# Fitting a minibinder to a gamma-glutamylcyclotransferase-like domain

This site poses a mixed chemical problem. Its loops expose backbone groups that can trade water for hydrogen bonds to a binder, while nearby helices set aromatic and aliphatic side chains beside charged glutamates. A binder has to cover the greasy surfaces without leaving the polar groups stranded.

The target is a gamma-glutamylcyclotransferase AIG2-like domain-containing protein. All structures and binding effects here are computed, and only experiments could confirm them.

Target sequence: MLSLFVYGTLGPNRPNAHILENMGGTWATAYVHSELHAKGWGAALGFPGILLNENASTVQGFVFFSENLAQHWTMLDEFEGEGYVRSPVQATLIETGECINTWIYSLK

Starting minibinder, 94 residues: GLRRVMRRLRREVEKLRDEELMRALERLRRAMMRYARDRTRELRREALRIFREFVETFVEFRDRHPEPRLEGTYERIIEILREIALEYLIFLFP

Structure prediction before any mutation:
């Protein structure tokens, strides 16, 4: 099943949650090993991004699971493309401890 | 609404007394108004591009003018720009 890890406004009860939730799917709390960096053109506005680093501490967020993500990757990439790139990442689901391979939008 | 937010931004930017920044702001205002009237993907993309250019122009100005008396103005401009990004441009901080 396809999934996406999010750590900002796309998350549940956040301003852009509807973008994912309208696809139909489910949420799980999770974390990734990464660095949260004040980089990119949005950094001056306080919009940090993630640089993936498997040796870094954790960033907590949410994984969205949806069978419909495949039909929407182009739209999501277009929305994120000014500052982020879709990258593979391993996430750990907090409730179960399960490690999964998922996707994240990380800094370009 | 958007007109009020743009007027707030203009009032703060005017305090910086920089012609290049005022020209960049007018381009942003026009792009935001066009997008607000017709919410197409193309107009959003254009508004985001112009917004990024304004932010970059503002940051360059701020870096050249690290005057303590302007810090409050810089902070207020940043707060307004955050509001524009999140409320009107649907900027996806993933």
């Amino acid at each position: 099943m396809l999934s996406l890890f999010v750590y900002g406004t796309l998350g549940p009860n956040r301003p852009n949650a509807h973008i994912l939730e309208n696809m139909g799917g489910t949420w799980a709390t999770a974390y990734v090993h990464s660095e949260l960096h004040a980089k990119g053109w949005g950094a001056a506005l306080g919009f940090p991004g993630i640089l993936l680093n498997e040796n870094a501490s954790t960033v907590q967020g949410f994984v969205f699971f949806s069978e419909n993500l495949a039909q929407h990757w182009t739209m999501l990439d277009e929305f994120e493309g000014e500052g982020y790139v879709r990258s593979p990442v391993q996430a750990t689901l907090i409730e179960t401890g399960e490690c999964i391979n998922t996707w994240i939008y990380s800094l370009k | 609404g958007l007109r009020r937010v743009m007027r707030r931004l203009r009032r703060e930017v005017e305090k910086l007394r920089d012609e290049e920044l005022m020209r960049a702001l007018e381009r942003l205002r026009r792009a935001m108004m066009r997008y607000a009237r017709d919410r197409t993907r193309e107009l959003r993309r254009e508004a985001l591009r112009i917004f990024r250019e304004f932010v970059e122009t503002f940051v360059e100005f701020r870096d050249r003018h690290p005057e303590p008396r302007l810090e409050g103005t810089y902070e207020r401009i940043i707060e307004i720009l955050r509001e524009i990004a999140l409320e009107y441009l649907i900027f996806l901080f993933p």

At the start, the binder's third helix lies against target W41, L45 and F79 and forms salt bridges with target E78 and E82. Its fourth helix covers target L45 and F47. Its C-terminal tail, ending in residues 91 to 94, runs along the target loop from Y7 to L10. Each candidate introduces mutations into the baseline, the best binder so far, and is compared with it.

## The helical face and the tail

In the R52D, I78V and L81F variant, the interaction with the target is predicted to weaken. In the baseline, binder R52 rests on target W41 and pairs with target E82, while binder I78 and L81 both touch target L45. The candidate cannot be placed reliably on the target. An aspartate might repel the target glutamate, or a phenylalanine might crowd the target leucine, but the mutations arrive together and none can be singled out.

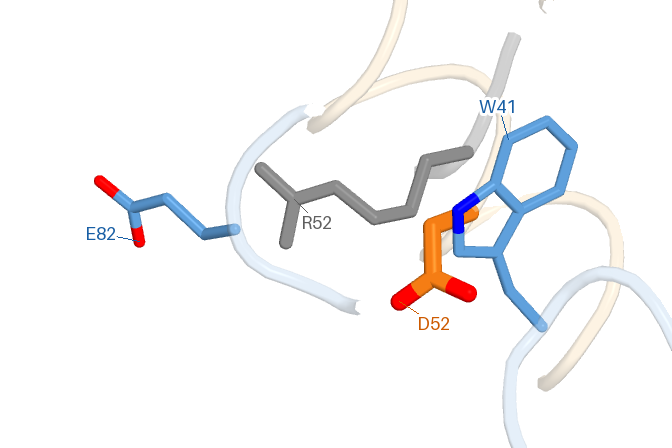
R52D near target W41 and E82, with the old side chain in gray, the new one in orange and target residues in blue. Dashes in these pictures mark polar contacts in a single prediction; the discussion ignores those that don't recur across predictions.

Once L92S is made, the binder is expected to grip the target more loosely than the baseline does. Binder L92 nestles among target L10, N16, I19, F79 and E80, whereas the serine version has no dependable bound structure. A small hydroxyl side chain probably leaves this partly hydrophobic pocket unfilled.

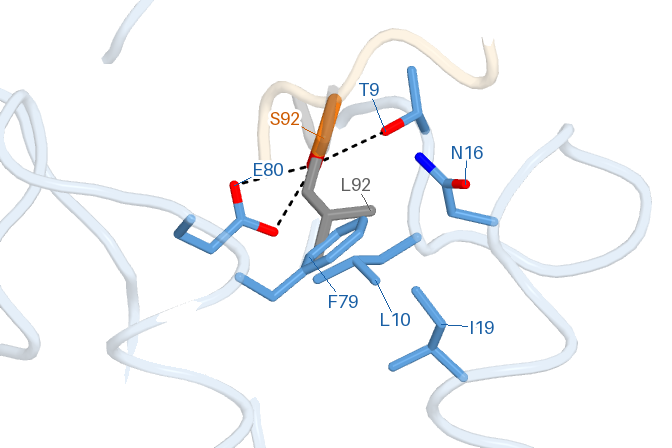
L92S among target L10, N16, I19, F79 and E80.

The F93R variant should, by prediction, bind less tightly than the baseline. Binder F93 lies against target Y7, G8, T9 and P48, and its backbone hydrogen-bonds to target T9. With arginine, the binding geometry is uncertain. A flexible, charged chain is plausibly a poor substitute for a flat ring that helps hold the backbone in register.

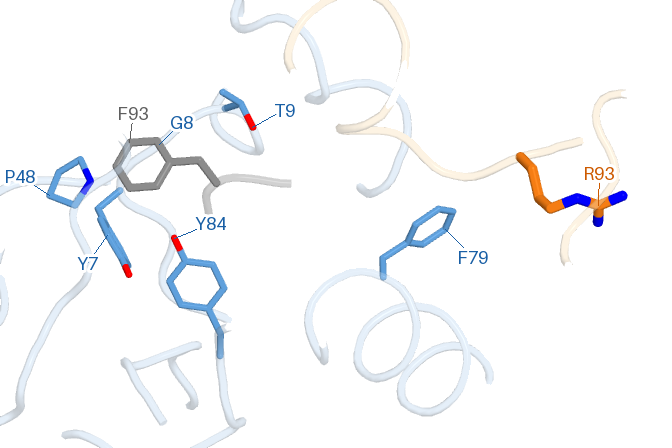
F93R, laid onto the earlier design's pose, with target Y7, G8, T9 and P48.

## The fourth helix and the neighboring tail

In the I78K variant, the modelled interaction is preserved. Lysine touches target L45 as isoleucine does, presumably through the hydrocarbon part of its chain. Elsewhere, binder R45 loses its salt bridge to target E78, and the tail loses contact with target F47 and P48, at no evident net cost. A tie leaves the baseline unchanged.

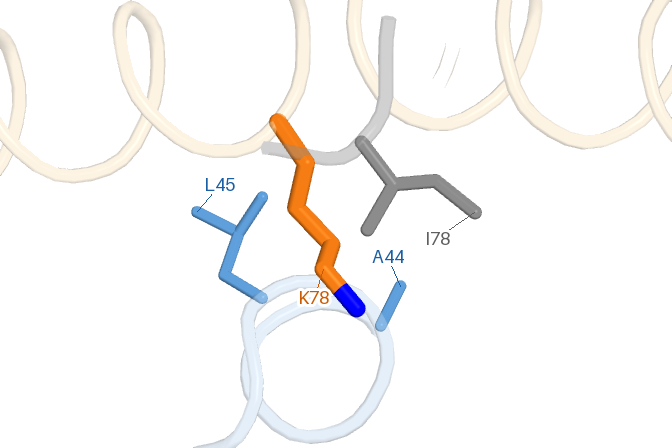
I78K beside target A44 and L45.

With R82I, the binder is expected to hold on about as tightly as the baseline. Binder R82 hydrogen-bonds to the backbone of target L45 and leans on target L45 and F47, while isoleucine keeps only the nonpolar contact with that leucine. Binder I78 also lets go of target L45, binder L86 and F91 leave target F47, and binder F91 reaches target Y84. This patch seems to tolerate rearrangement, but the mutation is not kept.

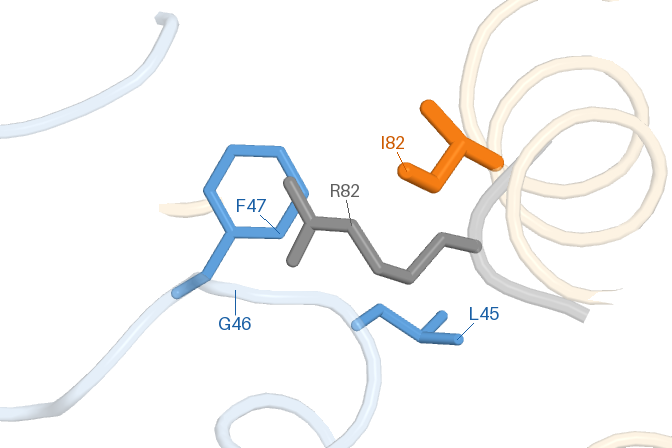
R82I beside target L45, G46 and F47.

The L92Q variant is predicted to bind less tightly than the baseline. Leucine's seat between target L10, I19 and F79 gives way to an uncertain placement. Glutamine is much closer to leucine in size than serine is, which suggests that the pocket needs nonpolar character as well as bulk.

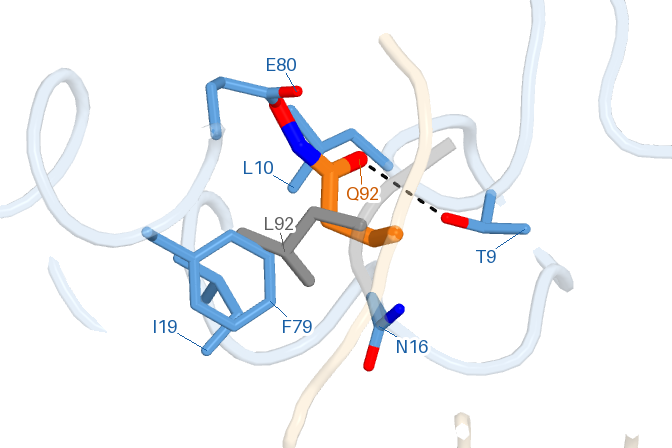
L92Q among target L10, N16, I19, F79 and E80.

In the E87S variant, computed binding is essentially unchanged. Neither glutamate nor serine at this fourth-helix position keeps a steady contact with the target, so removing the charge probably matters little to the interface. The starting design remains the baseline.

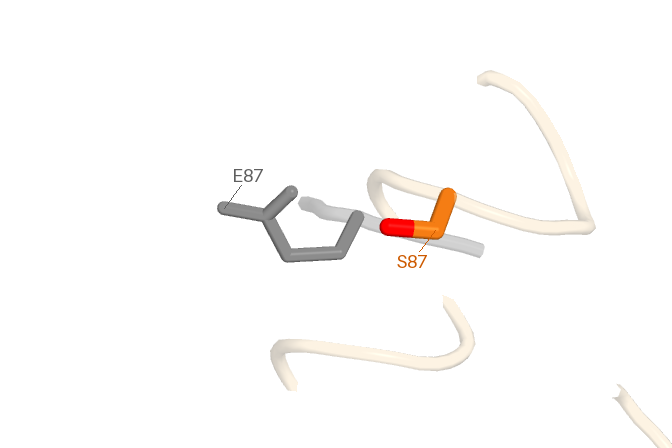
E87S, with no target residue close enough to be drawn.

Once P94L is made, the predicted grip is looser than the baseline's. The binder's terminal proline sits against target Y7, E80, Y84 and Y105, with main-chain hydrogen bonds to target Y7 and G8. No trustworthy arrangement emerges for leucine. Its longer, branched side chain may not fit among the tyrosines while the backbone stays bonded.

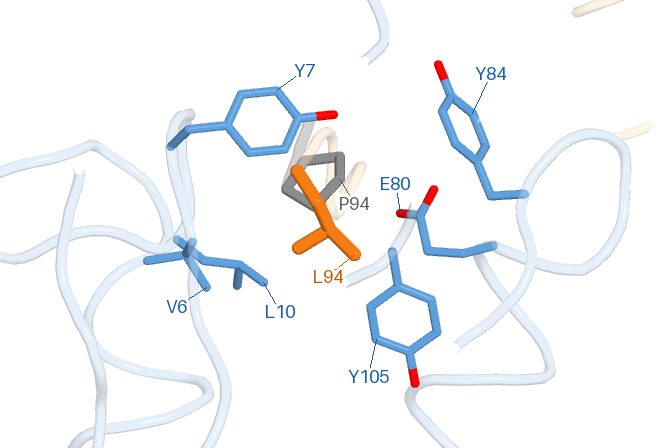
P94L among target Y7, E80, Y84 and Y105.

## Around target W41, L45 and the T9 loop

The L48V variant is expected to bind more tightly than the baseline, and it is carried forward. Binder L48, on the third helix, has no lasting target contact, and valine only grazes target E82. Binder F93 gains contact with target W41 and loses target P48, while binder F91 leaves target F47. The smaller residue may let the binder settle differently, but its own contacts do not explain the gain.

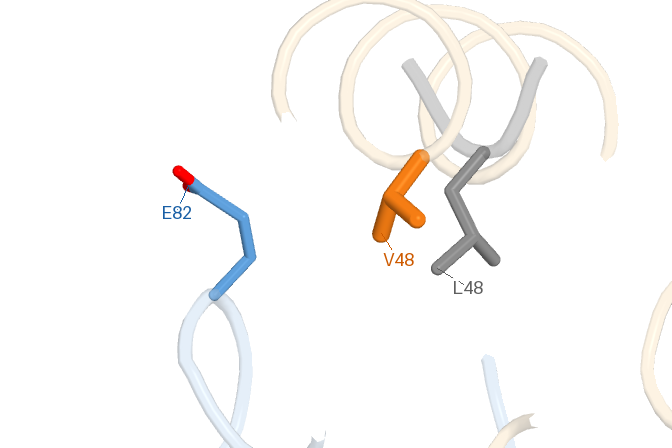
L48V near target E82.

In the variant combining F51L, F91V and P94S, the predicted interaction is strengthened, and all three mutations enter the baseline. Binder position 51 keeps target W41 but gives up target L45. Binder V91 retains the phenylalanine's contact with target W41 and its backbone hydrogen bond to target N16.

Binder S94 still touches target Y7 but leaves target Y84 and Y105, and its backbone now bonds to target G8, L10 and E80. Nearby, binder L92 gains a backbone hydrogen bond to target T9 as binder F93 loses one and reaches target L45. Packing between binder L92 and target I19 is lost, as is that between binder R82 and target L45. Unlike proline, serine has a backbone NH and more freedom to turn, which may suit this polar loop, although credit belongs to the set as a whole.

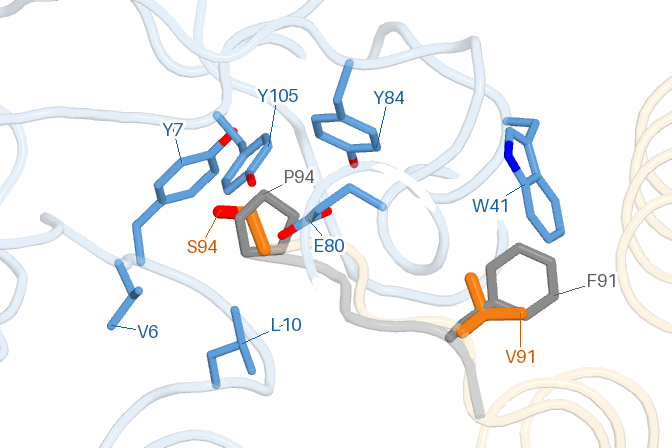
P94S and F91V with target Y7, L10, W41, E80, Y84 and Y105.

Once V5T, I90N and L92P are made, the binder is expected to hold the target more loosely than the baseline does. Binder position 5 makes no steady target contact in either form. Binder N90 keeps isoleucine's contact with target F79 and adds a hydrogen bond to target N16. Binder P92 stays against target L10, F79 and E80 and bonds to target T9, but loses leucine's contact with target N16. Poorer filling of the pocket is one possible cause, which this candidate cannot isolate.

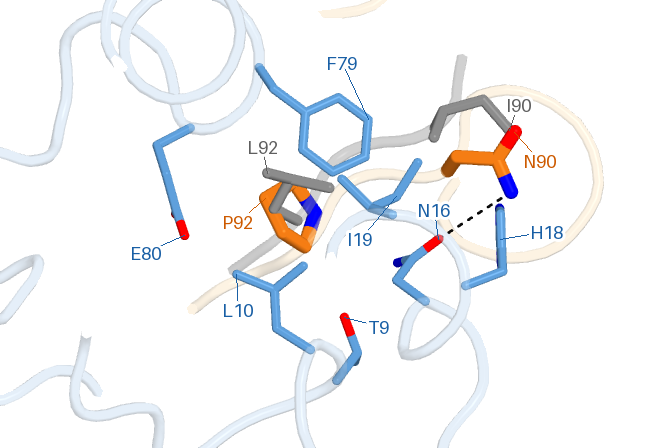
L92P and I90N with target T9, L10, N16, F79 and E80.

The L81G variant should, as modelled, bind more tightly than the baseline, and so replaces it. Binder L81 presses against target L45, but glycine hardly reaches it, and binder V55 now makes contact there. Glycine usually destabilizes a helix, so the result is instructive: removing bulk may let the target leucine sit closer to the binder's third helix.

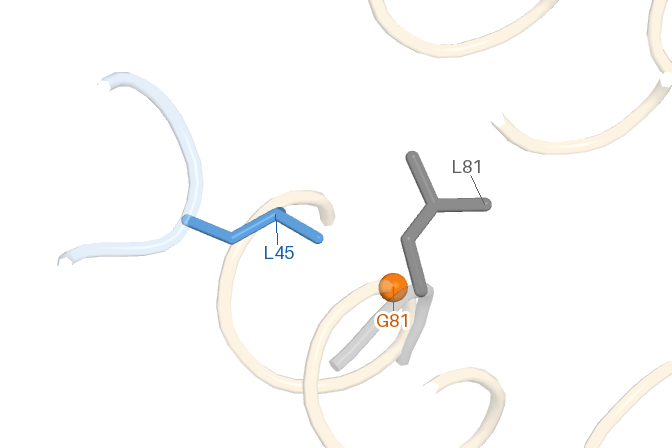
L81G beside target L45.

## The pocket and rim at target F79

In the R45H, R52F and L92H variant, the interaction is predicted to be greatly weakened. In the baseline, binder R45 pairs with target E78, binder R52 lies on target W41, and binder L92 occupies the pocket between target L10 and F79. The candidate has no reliable bound geometry. Histidine is mostly neutral yet polar, so it could both forfeit the salt bridge and suit the pocket poorly, but the separate effects are unknown.

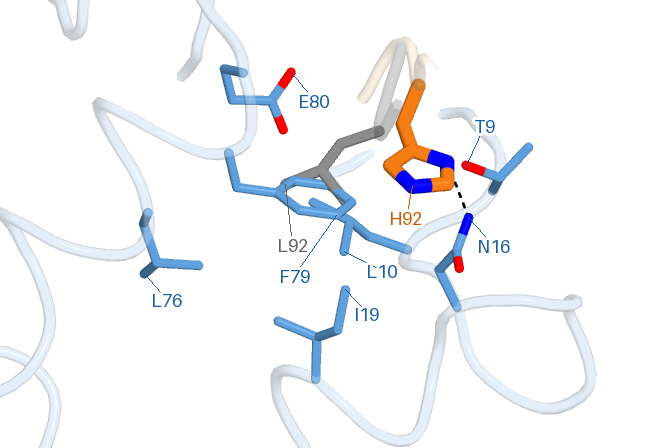
L92H among target T9, L10, N16, F79 and E80.

With L92P alone, the expected grip is far looser than the baseline's. Proline keeps the hydrogen bonds to target T9 but again loses target N16. Binder R44 loses its hydrogen bond to the backbone of target F79, and binder F93 comes off target T9. New salt bridges, from binder R41 to target E78 and binder R52 to target E82, do not compensate. Proline's short, rigid ring probably cannot reproduce leucine's fit.

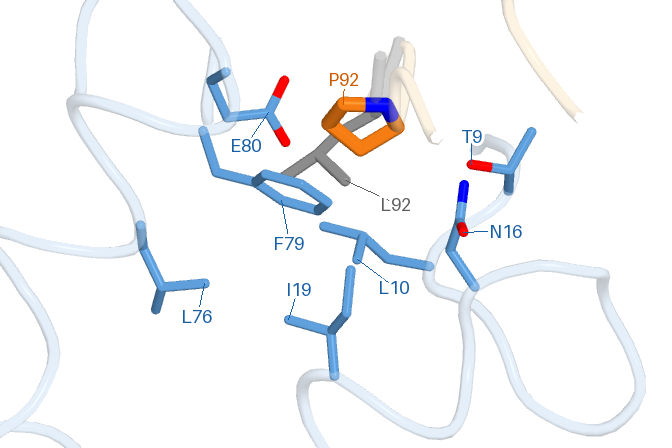
L92P among target T9, L10, N16, F79 and E80.

The L92F variant is predicted to bind less tightly than the baseline. Phenylalanine keeps leucine's packing partners and also reaches target I19, M75 and L76. However, its backbone-to-backbone bond with target T9 disappears, as does the bond from binder R44 to target F79. The larger ring may push the tail out of register, so touching more of the target need not mean fitting it better.

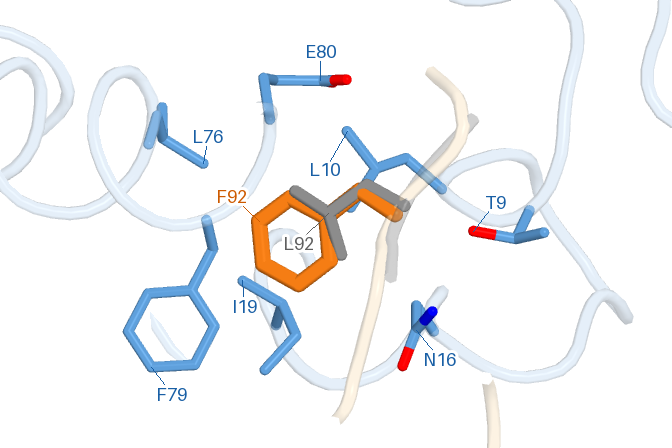
L92F among target T9, L10, I19, L76 and F79.

## The base of the tail and its supporting helices

In the I90G variant, the computed interaction is strengthened, and the mutation is kept. Binder I90 rests on target F79, which glycine only brushes, and binder F93 loses its packing against target T9. These losses do not explain the gain. Glycine may allow an easier turn from the fourth helix into the tail.

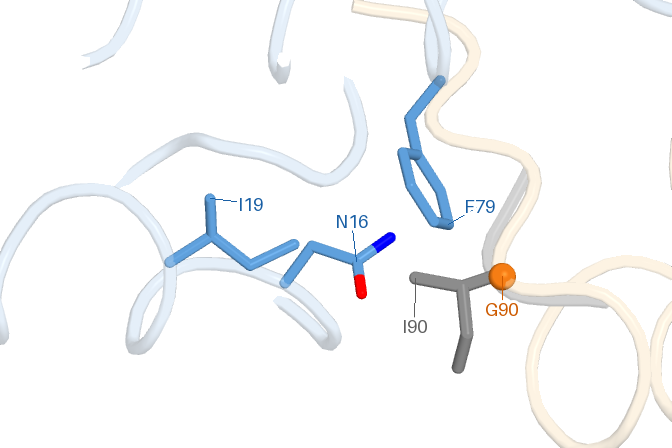
I90G near target N16, I19 and F79.

Once R45K, V55L and L86F are made, the binder is expected to grip far more loosely than the baseline does. Beforehand, binder R45 pairs with target E78, binder V55 touches target W41 and L45, and binder L86 touches target P15 and F47. Afterward, the binder's position is uncertain. Each mutation preserves charge or hydrophobicity, but a shorter cation and larger nonpolar groups may spoil a close fit. Which matters most is unresolved.

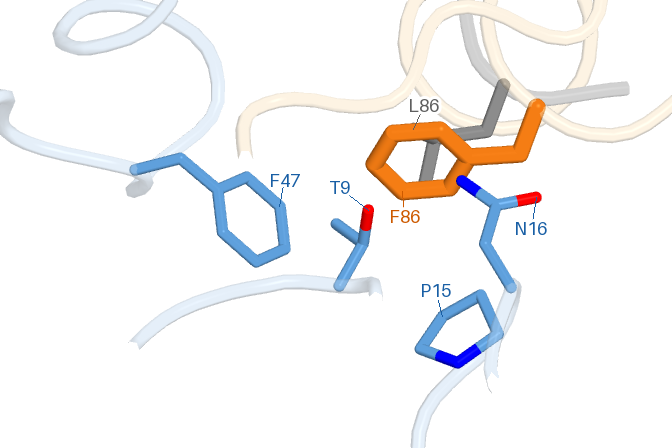
L86F near target T9, P15, N16 and F47.

## The interface as a whole

The best design carries L48V, F51L, L81G, I90G, F91V and P94S. It is predicted to bind far better than the starting design, and its interface is modelled with confidence.

Final sequence: GLRRVMRRLRREVEKLRDEELMRALERLRRAMMRYARDRTRELRREAVRILREFVETFVEFRDRHPEPRLEGTYERIIEIGREIALEYLGVLFS

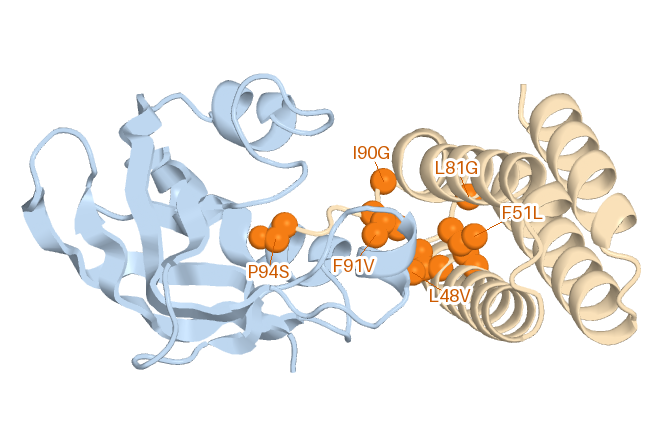
The whole final complex, with the target in pale blue, the binder in pale orange and side chains that differ from the start as orange spheres.

The predictions favor a tail that offers its backbone to target G8, T9, L10, N16 and E80 and is anchored by binder L92 and F93. Position 92 is best served by leucine, a medium-sized, branched hydrocarbon, since the polar, cyclic and aromatic replacements tried alone all fare worse. Position 93 favors phenylalanine over arginine, and its ring ends up against target W41, G42, L45 and F47. Around these anchors, small residues are favored: glycine at binder position 90 and, as part of a combination, valine at 91 and serine at 94, where leucine is disfavored.

On the helices, the predictions favor modest nonpolar side chains, with binder V48, L51 and V55 against target W41 and room left by glycine at binder position 81. Binder R45, R52 and L86 remain against target E78, W41 and F47 respectively, though none is tested alone. Binder positions 78, 82 and 87 each tolerate the substitution tried. The changes to avoid are polar groups at the anchors and, more tentatively, extra bulk on the helical face, since every retained mutation makes a side chain smaller.